# Nanobody design against a Burkholderia kinase family protein

The target is a nucleoside/nucleotide kinase family protein from Burkholderia, possibly a single domain of it.

Target sequence: MERLRACIDEGAPGRAAVVAMDGFHYDDRVLGLRGDRARKGAPHTFDVDGLAALLARLRADDGRDIAVPVFDRSLEIARAGADIVSAAVRLVLVEGNYLLLDENPWRALRPSFDVTIMLDVPRATLVERLTARWRGYGMDDAALRAKMDGNDLINIDTVLSRSVRADFSVDNGGGERRSAAVGAVSPIRQGGRRSALDFENDWF

Starting nanobody, numbered sequentially rather than by an antibody scheme: EVQLQASGGGLVQAGGSLRLSCAASRSISEYPFWGWYRQAPGKQRELVASIASDGSTYYPDSVKGRFAISRDNAENTVYLQMNSLKPEDTAVYYCNTMDEFGVDFWGQGTQVTVSS

Co-folded model of the target and the binder:
């Protein structure tokens, strides 16, 4: 993702921004009260309607800066208003694992994206990386197996089996699996939706 | 690792009340959430009440207004007050908490039977 953003910035500094799906995590208080904390990170544990509303604001492009939430890894919470997408931004990169998921409410986001990209990573590589992450947090083997089997593997397999094909697939044999979507933030009178071919010719 | 013991179940007629207790082996203030679940034969376990450390509570519609969760930090006990009991409330009731990693800890269940 950073390489794509960097290429875009070289052509038009300050006109691209990244918005992460992770900023729309339901808070642990909501998940805990609903008995859903064990599934944190699953498709149903995100405020997708909130993300849809943000995308609508970005596409309307009314000339105002737009505050966006950011997931804070040190606090493990989503922080409202933690970053600004400047009114000067013309291209928004949206990243997240479920952006291409072919089920509601995620499916309803697709008209908001002009171009879609999938970073393909083998399942075994994803499993190895998640295992290493949880061990880095101090999980013993029994707790790690329960976490992986009861949540993370389910989520991985949902993405692998239930996502639609992106406009571009990038083979990322050593990197992280992600989906990304690119939206143009334009005044109402500017041109229509860009095709995948237009995007490819401009930036690849 | 916290040990949990649920008690207070029994046989009661429809319209009656019961109060369940969940005794914890560690301070209940160390955990951010406490819950009561139930499981009837042939059904999946379902949440019926939860309480957060700030006192906020949650109830599904099936029990809202009839069940009340509370806690007593001094006694290391979480309670479920069940009023206006119906035959469909018949189940084994379990108390639960979870750690910062989302790993659940469960007590032994207590049987509640509501006769018509």

All structures and changes in binding described here are computed, not measured.

## Step 1. S50W+Y58L

Two CDR2 residues change together: the small, polar S50 becomes tryptophan and the aromatic Y58 becomes leucine. Neither has known contacts, because the starting nanobody cannot be placed reliably on the target.

The pair is predicted to be harmful, and the starting design remains the incumbent. The variant's placement is also uncertain, so no contacts explain the result, and neither substitution can be blamed alone.

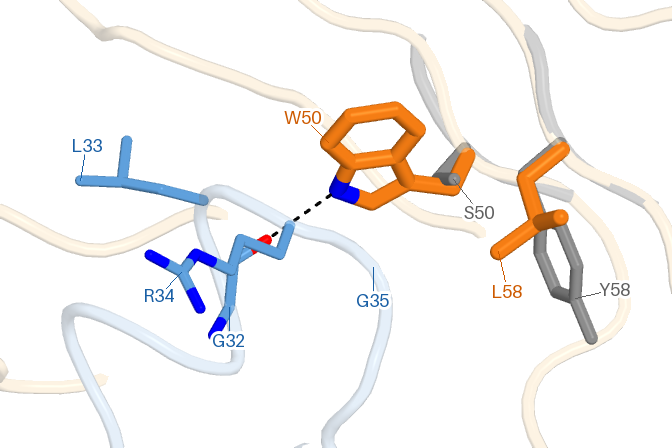
S50W+Y58L near target G32, L33, R34 and G35, with the old binder laid onto the new pose, old side chains in gray, new ones in orange and target residues in blue. These views use one predicted model apiece and draw its polar contacts as dashes; only those that persist from model to model count as bonds in the text.

## Step 2. P32D+S56E

P32 in CDR1 becomes aspartate and S56 in CDR2 becomes glutamate, adding two negative charges. With the incumbent's position unresolved, neither old residue has an identifiable partner.

The modelled interface improves, and this variant becomes the incumbent. The nanobody now settles into a defined position, where E56 lies against R29 and L33 on a target helix and forms a salt bridge with R29. Binder D32 makes no consistent contact. The new charge pair is a plausible source of the gain, but replacing a proline could also reshape CDR1, and the two effects are not separated.

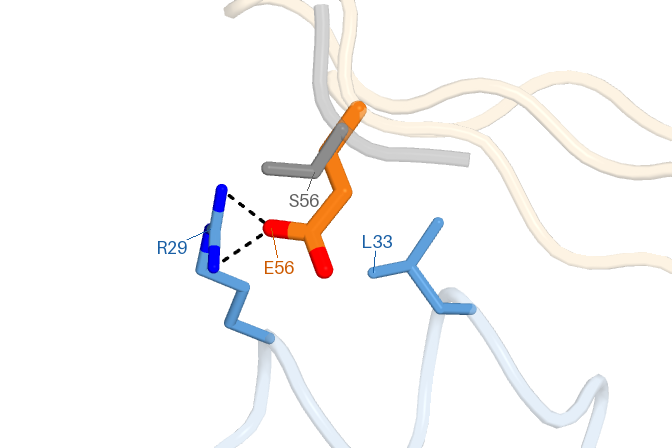
S56E with target R29 and L33.

## Step 3. A52V

A52 in CDR2 rests its methyl group against target L33. Valine keeps the position hydrophobic but adds a branch close to the backbone.

The variant is predicted to bind much more weakly, so alanine stays. The nanobody loses its defined position on the target. The likely reason is a close fit around L33, with room for a methyl group but not for a branched side chain.

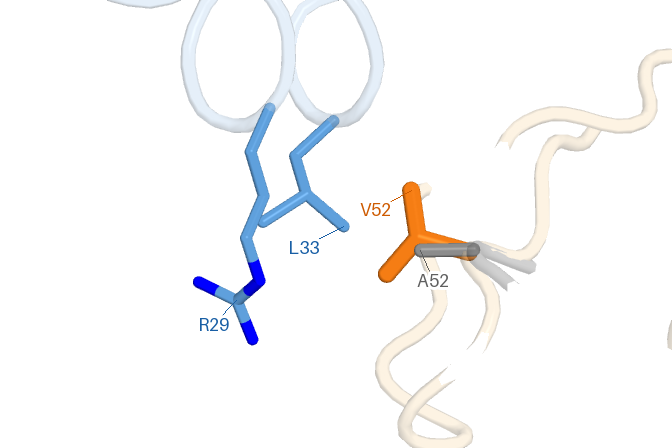
A52V with target R29 and L33.

## Step 4. Y58F+E100R

Y58 in CDR2, which leans on target L33 and R34, loses its hydroxyl. E100 in CDR3, whose backbone hydrogen-bonds to target R37, has its charge reversed.

Together the substitutions are predicted to be harmless but bring no gain, and the incumbent is retained. F58 keeps the contacts with L33 and R34, and R100 keeps the hydrogen bond. This suggests that the ring matters more than the hydroxyl at 58, and the backbone more than the side chain at 100, although opposing effects could be cancelling.

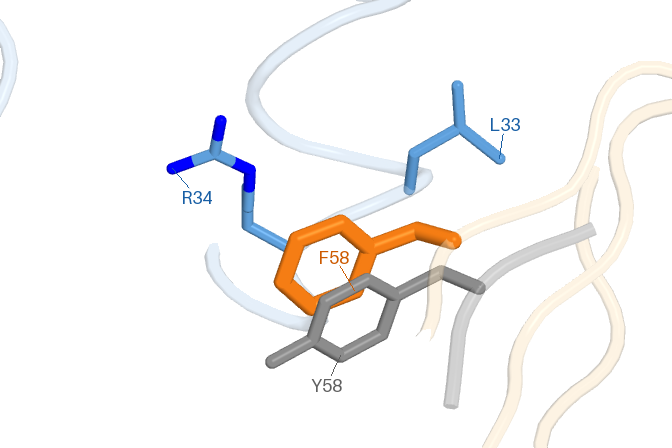
Y58F with target L33 and R34.

## Step 5. Y58H

Binder Y58, beside target L33 and R34, now changes alone. Histidine offers a smaller, more polar ring.

The modelled interface deteriorates, and tyrosine is kept. The variant has no dependable binding position. Since phenylalanine appears acceptable here, a broad nonpolar ring may be needed to cover the leucine and the hydrocarbon stem of the arginine.

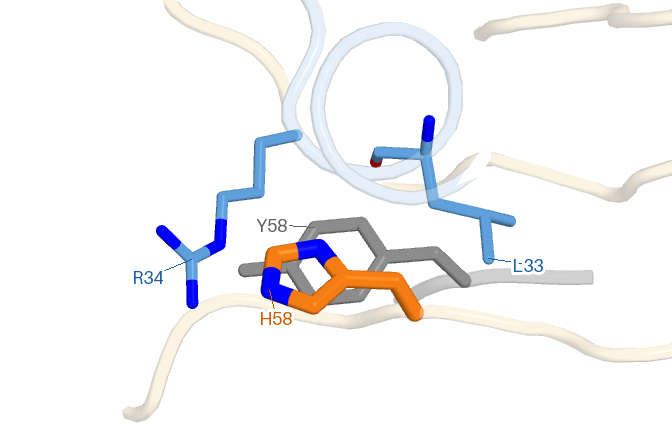
Y58H with target L33 and R34.

## Step 6. T57I

T57 in CDR2 only grazes target L33. Isoleucine preserves its branched shape but is larger and has no hydroxyl.

This substitution is predicted to destabilize the complex and is dropped. The nanobody's placement becomes uncertain, which so marginal a contact does not explain. Threonine may help support the neighboring binder residues E56 and Y58.

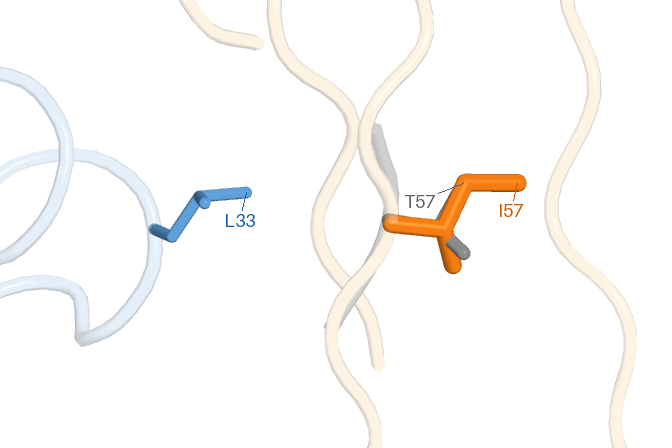
T57I with target L33.

## Step 7. F101W

F101 in CDR3 sits against M139 in a target loop. Tryptophan presents a larger aromatic surface.

Predicted binding is essentially unchanged, and the incumbent keeps F101. W101 still meets M139 and also reaches target Y137. The site seems to have room for either ring, but the added contact brings no evident benefit.

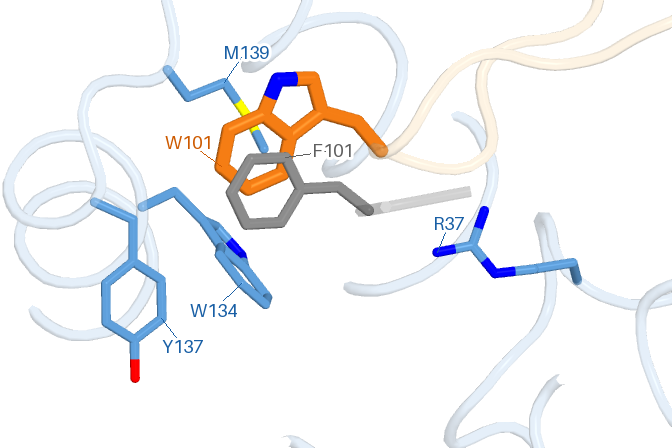
F101W with target R37, W134, Y137 and M139.

## Step 8. Y58D

Binder Y58, with its ring against target L33 and R34, is exchanged for a short, negatively charged aspartate.

The modelled interface deteriorates sharply, and the substitution is rejected. No reliable binding position remains. An acid near R34 might look attractive, but aspartate removes the ring and puts a charge beside a leucine. As with histidine, the loss of nonpolar surface is the likely cost, and here it is more severe.

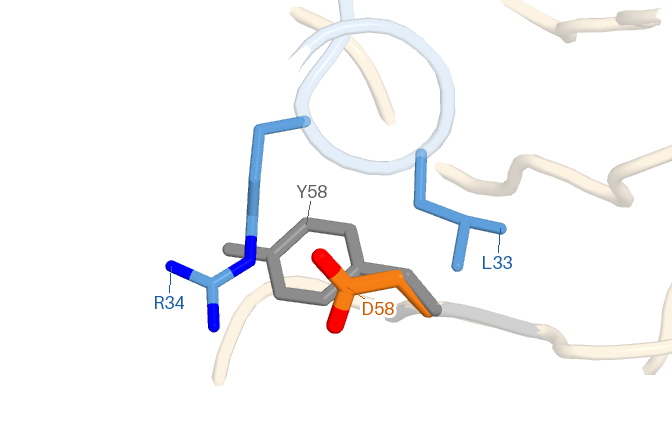
Y58D with target L33 and R34, the variant laid onto the earlier design's pose.

## Step 9. I51H

I51 in CDR2 makes only glancing contact with target L33. Histidine replaces its aliphatic side chain with a polar ring.

Weaker binding is predicted, so the incumbent stands. The variant cannot be positioned with confidence, and the slight original contact offers little explanation. This isoleucine usually points into a nanobody's core, so histidine may disturb the support beneath CDR2.

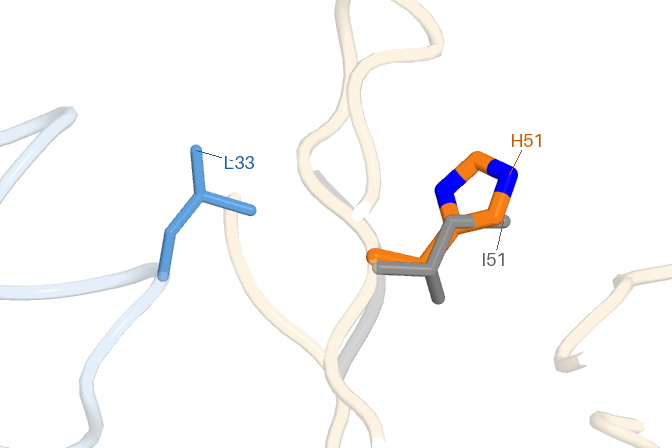
I51H with target L33.

## Step 10. F33Y

Binder F33 in CDR1 nestles among target R29, G32, L33 and R37. Tyrosine adds just a hydroxyl at the tip of the ring.

The change is predicted to be very harmful, and phenylalanine stays. The defined binding position disappears. The ring probably fills a snug, locally nonpolar site over target G32, where a hydroxyl would be crowded or buried without a hydrogen-bond partner.

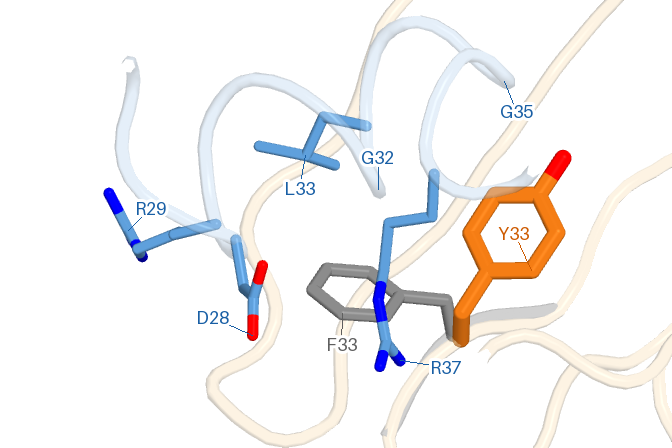
F33Y with target D28, R29, G32, L33, G35 and R37, the variant laid onto the earlier design's pose.

## Step 11. F33R

The same binder ring, surrounded by target R29, G32, L33 and R37, is replaced by a long, positively charged arginine.

This is predicted to destabilize the complex greatly and is not carried forward. The nanobody again has no settled placement. Like tyrosine, arginine brings a longer, polar side chain into a site that seems to suit a plain ring, and it may also be repelled by target R29 and R37.

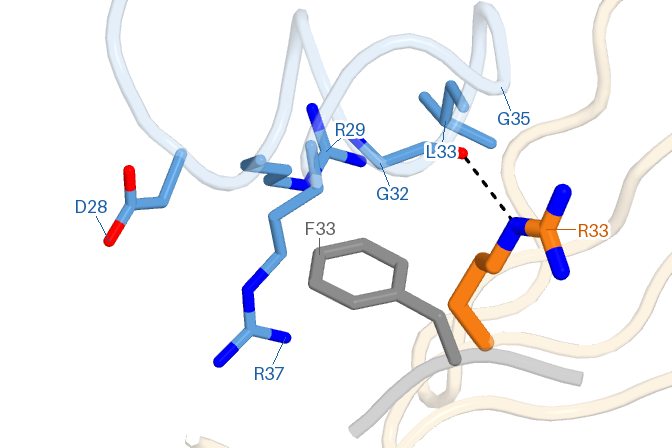
F33R with target D28, R29, G32, L33, G35 and R37.

## Step 12. D54S

D54 in CDR2 forms a salt bridge with target R29. Serine is still small and polar but carries no charge.

Predicted binding is far weaker, and D54 is retained. The variant's position on the target is unresolved. The salt bridge appears to be an anchor, and binder E56, which pairs with the same arginine in the incumbent, does not seem able to compensate for its loss.

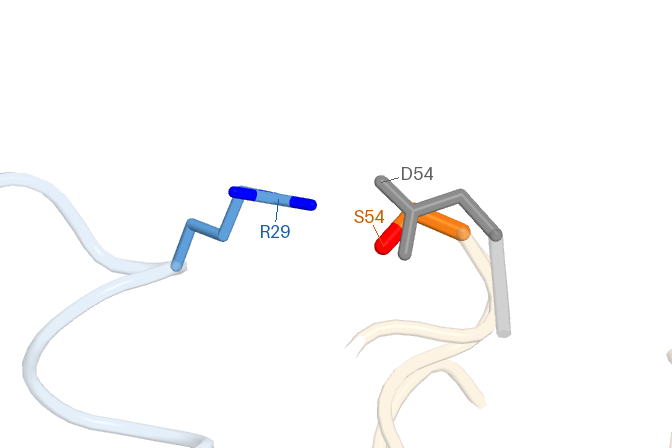
D54S with target R29, the variant laid onto the earlier design's pose.

## Step 13. V103L

V103 in CDR3 has no persistent contact with the target. Leucine is similarly hydrophobic and reaches one carbon farther.

The variant is predicted to bind more tightly and takes over as the incumbent. L103 meets A143 and A146 on a target helix. The extra length probably bridges a gap, letting leucine cover the shallow nonpolar surface that the alanines present.

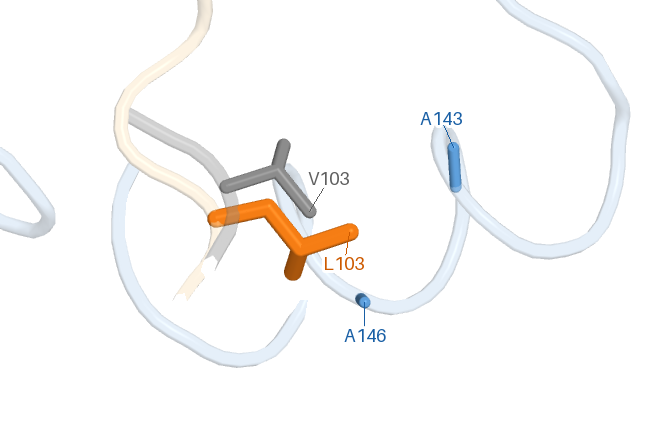
V103L with target A143 and A146.

## Step 14. M98D

M98 in CDR3 lies against R37 in a target loop. Aspartate trades its flexible, nonpolar side chain for a short, acidic one.

The substitution is predicted to stabilize the complex and joins the incumbent. D98 stays in contact with R37 and adds a salt bridge to it. The gain likely comes from matching a positive charge that methionine could only lie beside.

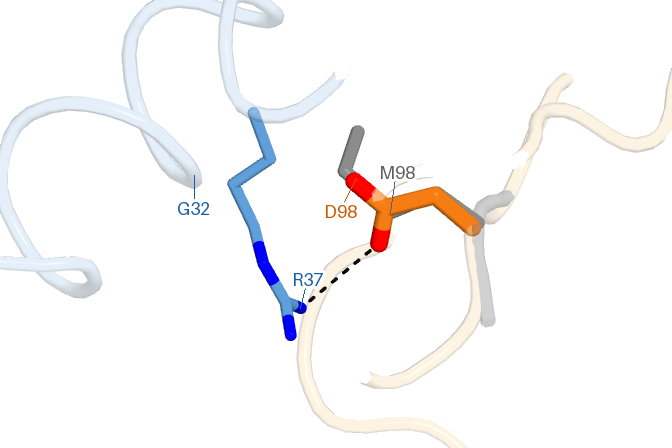
M98D with target G32 and R37.

## Step 15. G102F

G102 in CDR3 lightly brushes target R37 and A38. Phenylalanine places a bulky ring where there is no side chain.

The modelled interface deteriorates, so glycine remains. F102 does make contact with target R37 and K40. Elsewhere, however, binder F33 loses touch with target D28, and the backbone of binder D99 loses its hydrogen bond to R37. The ring may shift the loop or the whole nanobody, costing more than its own contacts provide.

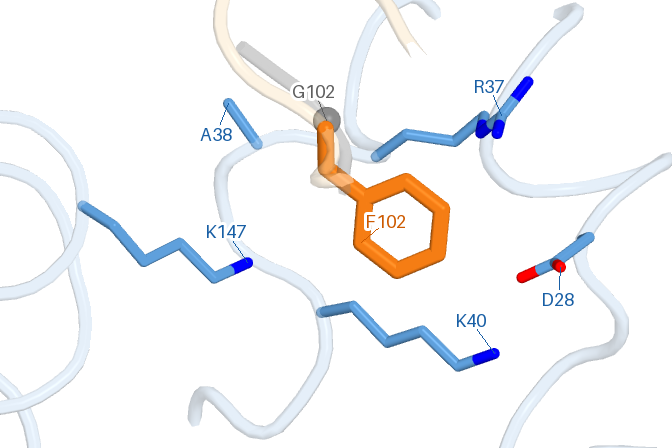
G102F with target D28, R37, A38, K40 and K147.

## Step 16. D104E

D104 at the end of CDR3 just skims target A38. Glutamate keeps the charge and lengthens the side chain by one methylene.

This substitution is predicted to be helpful and enters the incumbent. E104 rests more fully against A38. No new salt bridge appears, so the benefit probably comes from the longer reach.

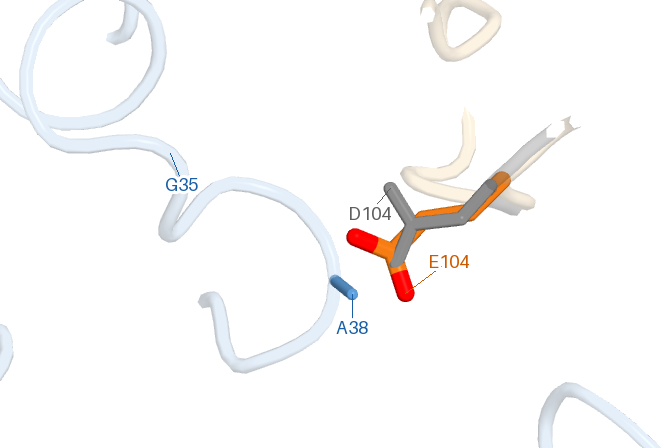
D104E with target G35 and A38.

## The final design

The best design overall carries P32D+S56E+M98D+V103L+D104E. It is predicted to bind far more tightly than the starting nanobody, though confidence in its modelled interface is only moderate.

Final sequence: EVQLQASGGGLVQAGGSLRLSCAASRSISEYDFWGWYRQAPGKQRELVASIASDGETYYPDSVKGRFAISRDNAENTVYLQMNSLKPEDTAVYYCNTDDEFGLEFWGQGTQVTVSS

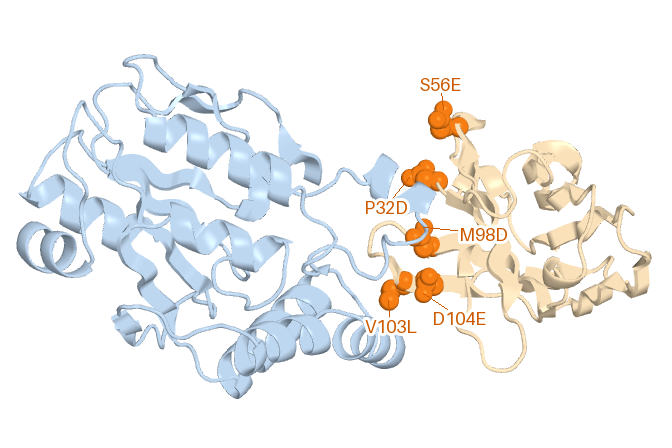
The whole final complex, with the target in pale blue, the nanobody in pale orange and side chains that differ from the start as orange spheres.

## What this target wants from a binder

The predictions favor close nonpolar contact around target G32 and L33. Binder F33 is central, touching target D28, R29, G32, L33 and R37, and is best kept as phenylalanine. Position 52 suits a small alanine, and position 58 a broad ring, either tyrosine or probably phenylalanine. Binder S50 hydrogen-bonds to the backbone of L33 and framework L47 meets target R34, though neither is tested alone.

They also favor acids placed to pair with the target's arginines: D54 and E56 for R29, and D98 for R37, which the backbone of binder D99 also engages. The evidence is most direct for D54 and D98.

In CDR3, the models prefer leucine at 103, against target M139, A143, A146 and K147, and glutamate at 104, against A38. Either phenylalanine or tryptophan serves at 101. In the final model, F101 contacts target W134, Y137 and M139 and forms a backbone hydrogen bond to K147.

The predictions argue against longer, polar side chains at binder position 33, added bulk at 52 or 102, histidine or aspartate at 58, and loss of the charge at 54. They also favor leaving I51 and T57 in place, despite their slight contact with the target.